# Swapping side chains in a minibinder against NrdR

The target is the bacterial transcriptional repressor NrdR.

Target sequence: MRCPKCSSTETKVIDSRVGKSETSIRRRRECLSCEYRFTTIEEVLRENLRVIKMDQSREDFDRSKMLKGIRKAIEGRPVEMERIDMMIADIVDCLQKEFFDEIPSRAIGEEIMNRLKQIDQIAYVRFAIAYKDIRDIAELEQEISVLNQ

Starting minibinder: NSNGPLEIEFPDGRRFPRRDRRNLRILIARFEEALRELKEMEERGEMTPEDRARQRRYEAILAFLRYELSQ

Here is the predicted structure of the unmutated complex.
């Protein structure tokens, strides 16, 4: 694994954390040349995964779309990106076990929201407002009440 | 509109135009109106304890929304 600071390939793993389903591993690495520390994520790739959208159309699963949406919700929040990468890997594993090769888009959004509410309540509310297009008092109250149970 | 780089792409492929600022402004206005109505009820002595709890919740939500809009 190449150091992102000095490009050396001489690095060591100083910590590993296995994801909930054991199909993903977060590794903290240290460059032996410049002592820079960085994090890498290893996960099983799933090439046959489809998303079934609400209009019944299908598209290939694209985890970069999940990451982009989550990143906007956590902007300025004290949430480590490696934690988000591990969360995404765990979501995919859980959903694939439930739905196999065809995952409903609604299940993906719901799983993201469920995990965000455990990580950062502000990010949860931001994601919910955008994802559910919340514009009414009653809708927002419902989402916030979920945080208080 | 379309030159808003604030769209959030969701895993379902739906390009959800993320107008945090637009939705925040709409929500703020609606909570401000609701709080004005609650204040008028308070001035008439018509507030129940449940209405006061709702007023406190709306004030907290409004403060949150205003903070988010200011960022």
């Amino acid at each position: 694994m190449r150091c992102p600071k000095c490009s050396s390939t001489e690095t060591k793993v100083i910590d590993s954390r296995v994801g909930k389903s054991e199909t993903s591993i977060r590794r903290r690495r240290e460059c032996l040349s410049c002592e820079y520390r960085f994090t890498t994520i290893e996960e099983v790739l799933r090439e046959n995964l489809r998303v079934i959208k609400m209009d019944q159309s299908r598209e290939d699963f694209d985890r970069s779309k999940m990451l982009k949406g989550i990143r906007k919700a956590i902007e300025g929040r004290p949430v480590e990106m490696e934690r988000i990468d591990m969360m995404i890997a765990d979501i995919v594993d859980c959903l694939q076990k439930e739905f196999f090769d065809e995952i409903p888009s609604r299940a993906i959004g719901e799983e993201i929201m469920n995990r965000l509410k455990q990580i950062d309540q502000i990010a949860y509310v931001r994601f919910a407002i955008a994802y559910k297009d919340i514009r009414d008092i009653a809708e927002l109250e419902q989402e916030i009440s979920v945080l208080n149970q | 509109n379309s030159n808003g780089p604030l769209e959030i792409e969701f895993p379902d492929g739906r390009r959800f135009p993320r107008r945090d600022r637009r939705n925040l402004r709409i929500l703020i206005a609606r909570f401000e109106e609701a709080l004005r109505e609650l204040k008028e009820m308070e001035e008439r002595g018509e507030m129940t304890p449940e209405d006061r709890a709702r007023q406190r919740r709306y004030e907290a939500i409004l403060a949150f929304l205003r903070y988010e809009l200011s960022q």

Every structure and binding outcome here is computed, and none is measured.

## Step 1: tyrosine in place of Arg30

Arg30, on the binder's first helix, forms a salt bridge with target Asp136, hydrogen bonds to the backbone of Arg135 and rests against Ile137. Owing to the swap to tyrosine, the complex is predicted to weaken.

The variant has no reliable pose, so its contacts are unknown. Tyrosine cannot replace arginine's charge or its several hydrogen bond donors, which may explain the loss.

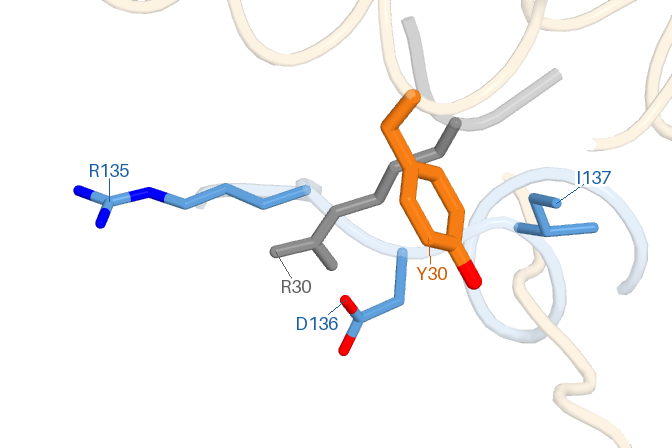
Tyrosine (orange) in place of Arg30 (gray), overlaid on the earlier pose beside target Arg135, Asp136 and Ile137 (blue). Only one of the repeated predictions is pictured each time, with dashes for its possible hydrogen bonds; the text follows the consensus of the predictions, so the two can differ.

## Step 2: tryptophan in place of Ala34

One turn along the same helix, Ala34 only grazes target Ile137. With tryptophan here, predicted affinity is diminished versus the running best.

No dependable placement emerges. Possibly the space beside alanine is too small for an indole ring.

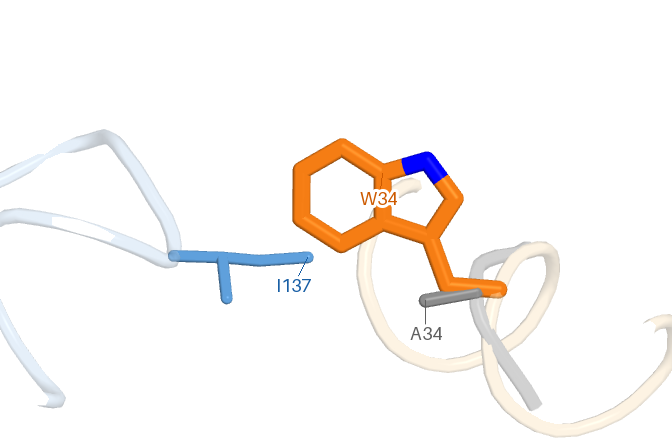
Tryptophan in place of Ala34, overlaid on the earlier pose near target Ile137.

## Step 3: asparagine in place of Arg57

Arg57, on the binder's second helix, pairs with target Glu141. If asparagine were put here, binding would be expected to suffer.

The pose is uncertain, but a short, neutral amide cannot make that salt bridge, and this is the likely cost.

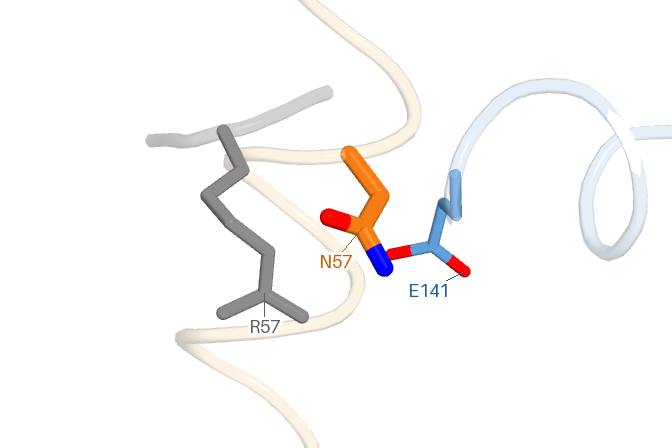
Asparagine in place of Arg57, overlaid on the earlier pose near target Glu141.

## Step 4: tryptophans in place of Arg30 and Ala34

Both binder positions face target Ile137, and Arg30 also holds target Arg135 and Asp136. The double tryptophan variant is predicted to bind less favorably than the running best, which is still the starting design.

There are no trustworthy contacts to read. The result agrees with the single aromatic swaps at these sites, though the blame cannot be divided.

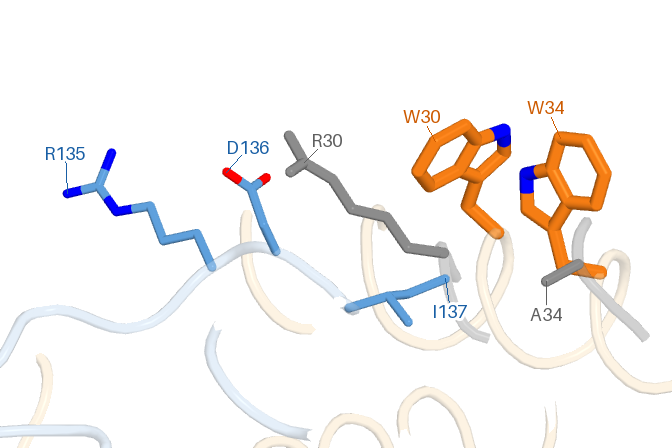
Tryptophans in place of Arg30 and Ala34, overlaid on the earlier pose with target Arg135, Asp136 and Ile137.

## Step 5: tryptophan in place of Pro5

Pro5 lies in the binder's N-terminal loop and has no lasting contact with the target. Owing to the tryptophan, the modelled complex strengthens, and this variant becomes the running best.

Trp5 settles against target Ile144 as the pose shifts. Binder Pro17 picks up target Lys72, while binder residues 10 to 12 let go of target Phe127, Ile108 and Ser105. The large ring plausibly gives the loop a hydrophobic anchor, although removing proline also frees the backbone.

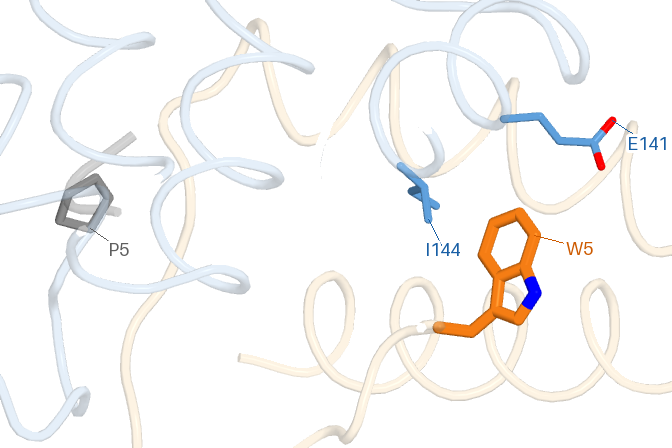
Tryptophan in place of Pro5 near target Glu141 and Ile144, with the old binder overlaid on the new pose.

## Step 6: phenylalanine in place of Glu9

Glu9, in the same loop, has no steady partner on the target. With phenylalanine, computed affinity falls below that of the running best.

The ring finds no partner either. The pose moves and binder Arg30 gains a salt bridge to target Asp136, so the contacts do not explain the decline.

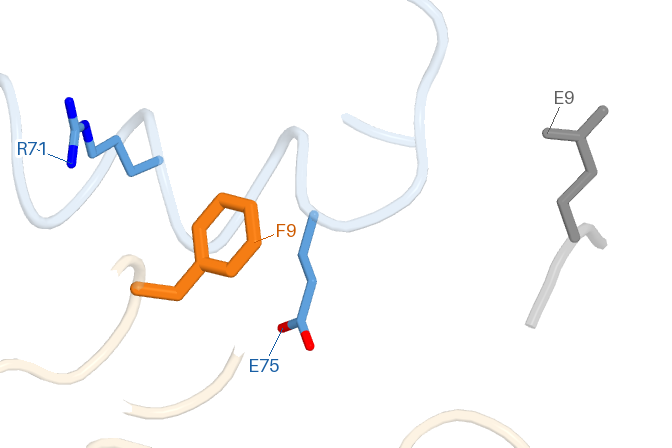
Phenylalanine in place of Glu9 near target Arg71 and Glu75, with the old binder overlaid on the new pose.

## Step 7: tyrosine in place of Asp20

Asp20, early in the binder's first helix, leans on target Ala130. If tyrosine took its place, binding would be expected to improve greatly. The swap joins Trp5 in the running best.

Tyr20 lies against target Arg126 and Ile129. In the adjusted pose, binder Phe16 meets target Ala130, binder Arg22 pairs with target Asp133, and binder Asn23 reaches target Arg135. An aromatic ring likely suits isoleucine and the long arginine side chain better than a small carboxylate, which is costly to bury.

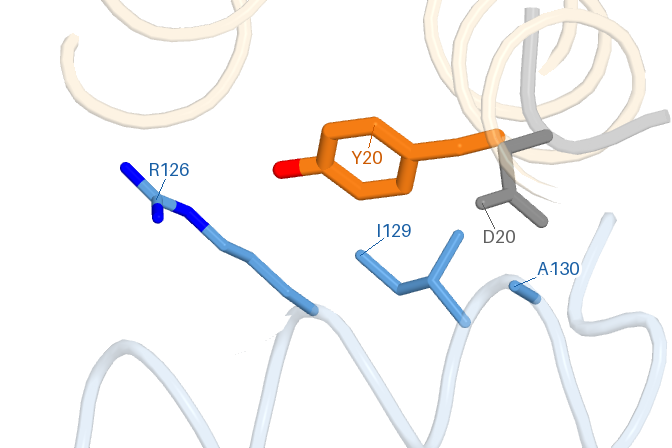
Tyrosine in place of Asp20, with target Arg126, Ile129 and Ala130.

## Step 8: methionine in place of Arg30, tyrosine in place of Phe64

Binder Arg30 hydrogen bonds to the target's Arg135 backbone and touches Asp136 and Ile137. Phe64, on the binder's second helix, covers target Ile122 and Val125. With both swaps, the variant is predicted to bind far less favorably than the running best.

The pose shifts, leaving Met30 with only target Ile137 and Tyr64 just brushing its patch. Losing a hydrogen bond and bringing a hydroxyl to a greasy surface could each hurt, but neither swap is tested alone.

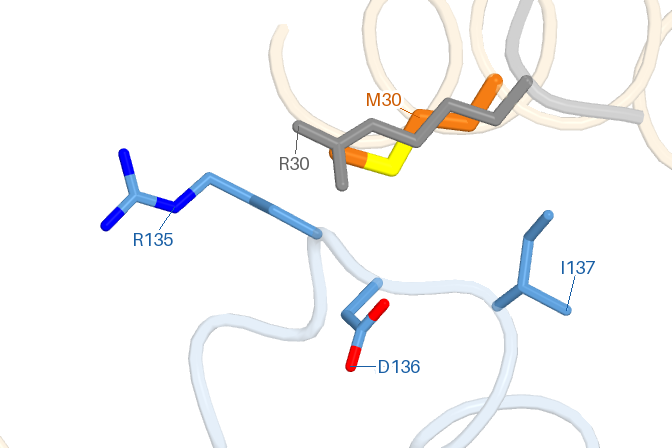
Methionine in place of Arg30, with target Arg135, Asp136 and Ile137.

## Step 9: phenylalanine in place of Glu9, glutamate in place of Phe10

These binder loop neighbors trade side chains. Beforehand, Glu9 skims target Tyr131 and Phe10 holds nothing steadily. Owing to the exchange, the complex is predicted to strengthen, and both swaps are carried forward.

In a shifted pose, Phe9 nestles among target Val51, Phe61, Lys65, Met66, Ser105 and Ile108, and its backbone hydrogen bonds to target Lys53. Glu10 only grazes target Lys65. Binder Trp5 now lies on target Met54 and Arg106, and binder Ser2 hydrogen bonds to that arginine.

Filling a largely hydrophobic pocket is the likely gain. Yet Phe9 alone loses in step 6, so reaching the pocket may depend on Glu10, on the Tyr20 added since, or on both.

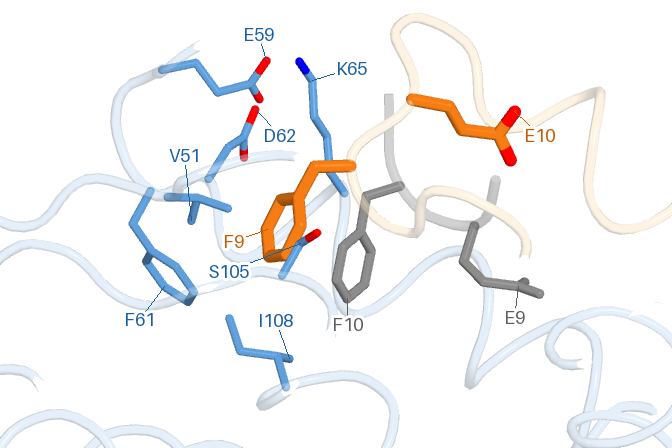
Phenylalanine in place of Glu9 and glutamate in place of Phe10 near target Val51, Phe61, Lys65 and Ile108, with the old binder overlaid on the new pose.

## Step 10: serine in place of Trp5

Binder Trp5 at this point spans target Met54, Arg106, Tyr131 and Lys132. With serine, expected affinity is diminished versus the running best.

Ser5 makes no stable contact, and binder Leu6 loses its backbone hydrogen bond to target Tyr131. New contacts at binder Phe9 and Phe16 apparently do not compensate, which suggests that the indole pins this end of the loop.

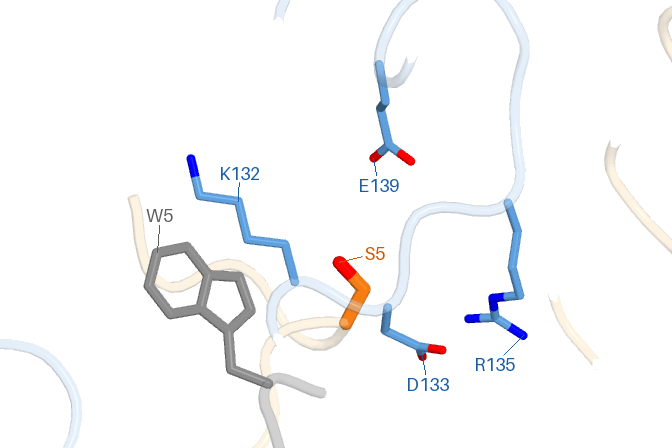
Serine in place of Trp5 near target Lys132, Asp133 and Arg135, with the old binder overlaid on the new pose.

## Step 11: aspartate in place of Asn1

The binder's first residue makes only glancing contact with target Arg106. If it became aspartate, the prediction is that binding would be compromised.

An acid might be expected to pair with that arginine, but Asp1 engages nothing. Binder Ser2 and Leu6 lose their hydrogen bonds to target Arg106 and Tyr131, so the cost may come from a rearranged loop, despite some gains elsewhere.

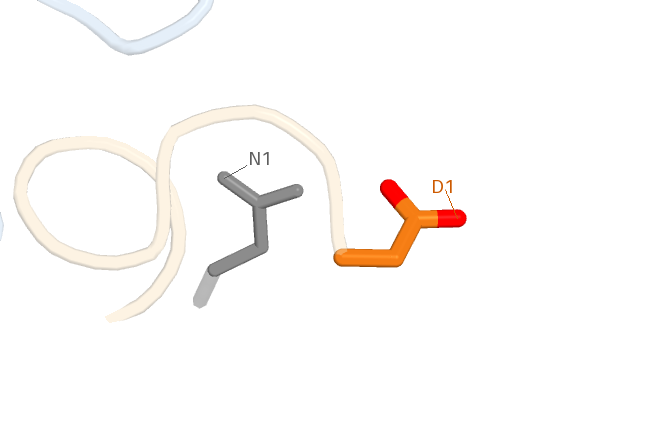
Aspartate in place of Asn1, with the old binder overlaid on the new pose and no target residue near enough to draw.

## Step 12: tyrosine in place of Phe31, arginine in place of Glu68

Phe31, on the binder's first helix, sits against target Ile137 and Leu140, while Glu68, on its second, pairs with target Arg126. The variant's modelled binding is far less favorable than that of the running best.

No convincing pose is found. Arg68 would face another positive charge and Tyr31 would bring a hydroxyl to a nonpolar patch, so either or both could be responsible.

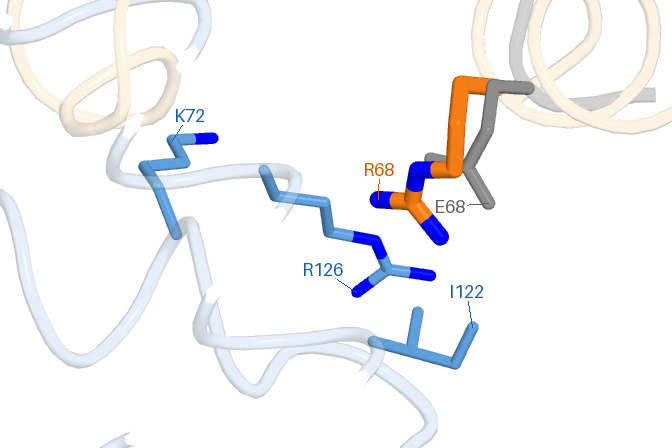
Arginine in place of Glu68, overlaid on the earlier pose with target Lys72, Ile122 and Arg126.

## Step 13: alanine in place of Phe16

Phe16, at the start of the binder's first helix, contacts target Lys72, Phe127 and Ala130. Owing to the swap to alanine, the modelled complex weakens.

Ala16 has no steady contact, and binder Ile8 and Phe9 lose some packing too. A methyl group is presumably too short to fill the ring's space.

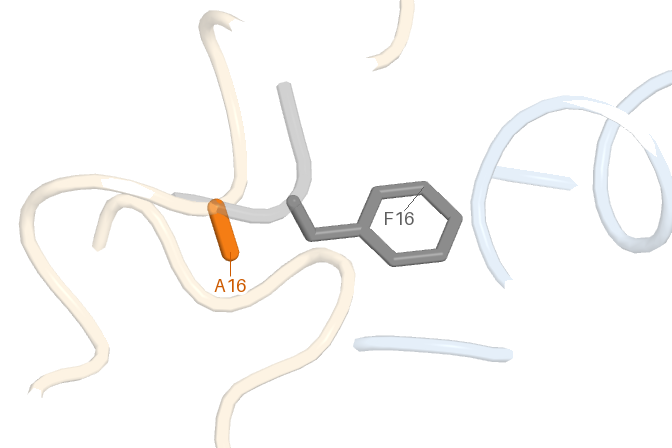
Alanine in place of Phe16, with the old binder overlaid on the new pose and no target residue near enough to draw.

## Step 14: aspartate in place of Arg19

Arg19, on the same helix, touches target Ala130 and forms a salt bridge with target Asp133. With the charge reversed, predicted affinity drops below that of the running best.

Asp19 keeps neither partner, and binder Phe9 loses its backbone hydrogen bond to target Lys53. The short acid probably lacks reach and is also repelled by the target's aspartate.

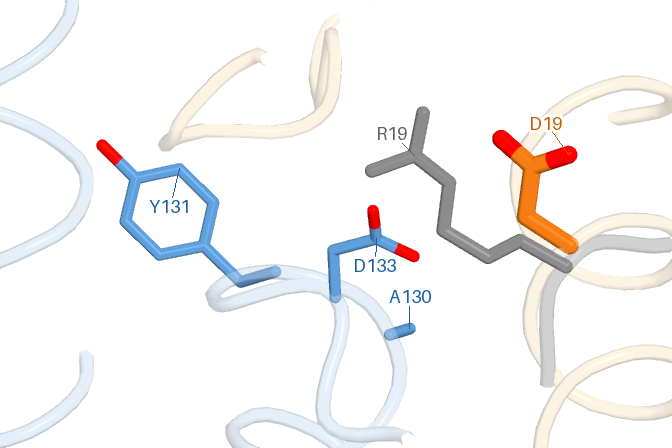
Aspartate in place of Arg19, with target Ala130, Tyr131 and Asp133.

## Step 15: serine in place of Pro11, valine in place of Phe16

Pro11, in the binder's loop, brushes target Lys65 and Lys68, and binder Phe16 rests on target Lys72, Phe127 and Ala130. If both swaps were made, binding would be expected to weaken.

Ser11 holds nothing, and Val16 touches only target Tyr131. This fits the need for a large residue suggested by step 13, though the loss of proline's stiffness may contribute.

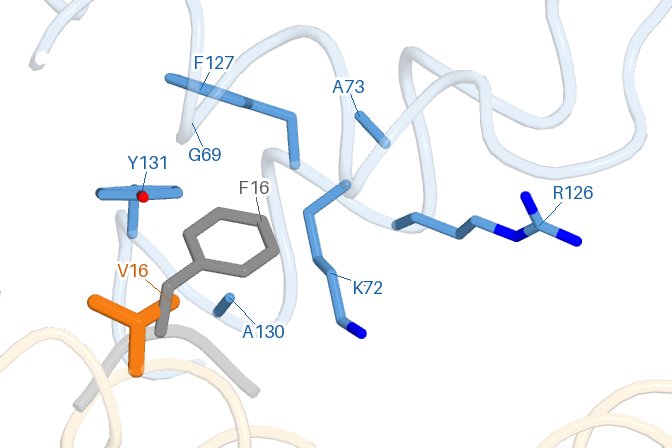
Valine in place of Phe16, with target residues including Lys72, Phe127, Ala130 and Tyr131.

## Step 16: alanine in place of Ile8

Ile8, in the binder's loop, tucks against target Gly109, Phe127 and Tyr131. The alanine variant is predicted to bind less favorably than the running best.

Ala8 loses those contacts, and binder Trp5 and Leu6 slip off target Met54 and Tyr131, respectively. Isoleucine's bulk seems both to cover the target's aromatic rings and to steady the loop.

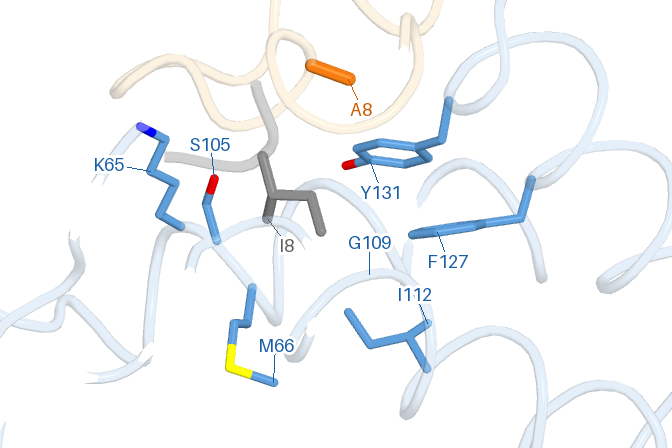
Alanine in place of Ile8, with target residues including Gly109, Phe127 and Tyr131.

## Step 17: tyrosine in place of Asn23, phenylalanine in place of Leu27

Both sit in the middle of the binder's first helix. Asn23 hydrogen bonds to target Asp133 and the backbones of Ile129 and Ile134. Leu27 fits among target Ile129, Ile134, Arg135, Asp136 and Leu140. Owing to this pair of swaps, the complex is predicted to weaken sharply.

Tyr23 makes only faint contacts and none of those hydrogen bonds, while Phe27 keeps just target Ile134 and Leu140. The rings may be too bulky for this close fit, but their separate effects are unknown.

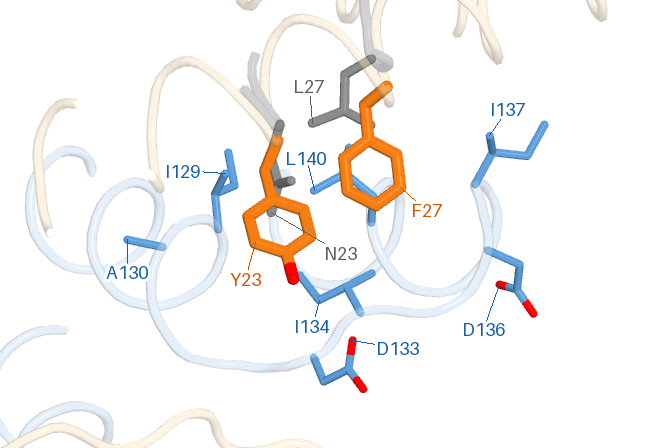
Tyrosine in place of Asn23 and phenylalanine in place of Leu27, with target residues including Ile129, Asp133, Ile134 and Leu140.

## Step 18: aspartate in place of Asn1, valine in place of Ile26

Binder Asn1 grazes target Arg106, and Ile26, on the binder's first helix, leans on target Arg135. With both swaps, computed affinity is diminished versus the running best.

Val26 keeps its contact, while Asp1 is again unengaged. Binder Asn3 gains hydrogen bonds to target Asp55, but binder Ser2 and Leu6 lose theirs. Since Asp1 alone loses in step 11, it could account for this result, and valine's effect remains unclear.

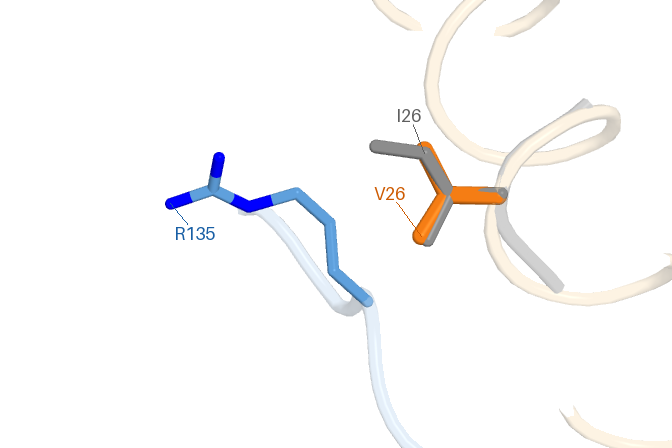
Valine in place of Ile26, with target Arg135.

## The resulting design

The overall best is the design from step 9, which is predicted to bind far better than the start and has a confidently modelled interface. It carries tryptophan in place of Pro5, phenylalanine in place of Glu9, glutamate in place of Phe10 and tyrosine in place of Asp20.

Final sequence: NSNGWLEIFEPDGRRFPRRYRRNLRILIARFEEALRELKEMEERGEMTPEDRARQRRYEAILAFLRYELSQ

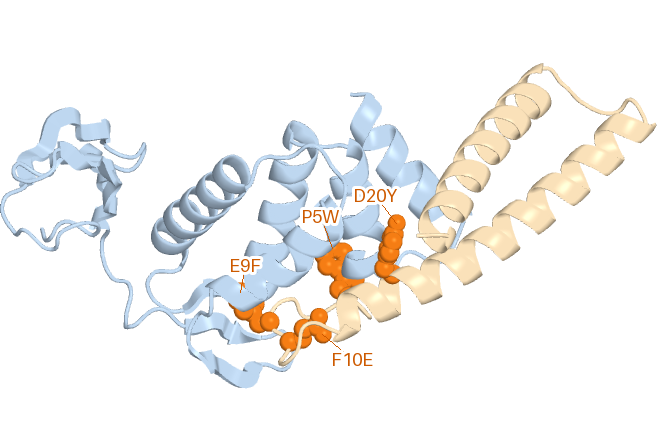
The whole final complex, with the target pale blue, the binder pale orange and side chains that differ from the start as orange spheres.

## What NrdR wants from a binder

In the binder's loop, the predictions favor large hydrophobic anchors: Trp5 against target Met54 and Arg106, Ile8 against target Phe127 and Tyr131, and Phe9 in the pocket around target Phe61. That last placement appears only with Glu10 and Tyr20 present.

On the first helix, they favor aromatic rings at 16 and 20, a positive residue at 19 facing target Asp133, and arginine at 30 to reach the target's backbone. Binder Asn23, Leu27 and Phe31 add compact hydrogen bonding and nonpolar packing, although the evidence for them comes from paired swaps. On the second helix, they favor Arg57 opposite target Glu141 and, again from paired swaps, Phe64 on target Ile122 and Val125 and Glu68 opposite target Arg126.

The predictions argue against shrinking the binder's hydrophobic anchors, removing or reversing its paired charges, placing aspartate at position 1, and crowding new rings into the face formed by positions 23, 27, 30 and 34.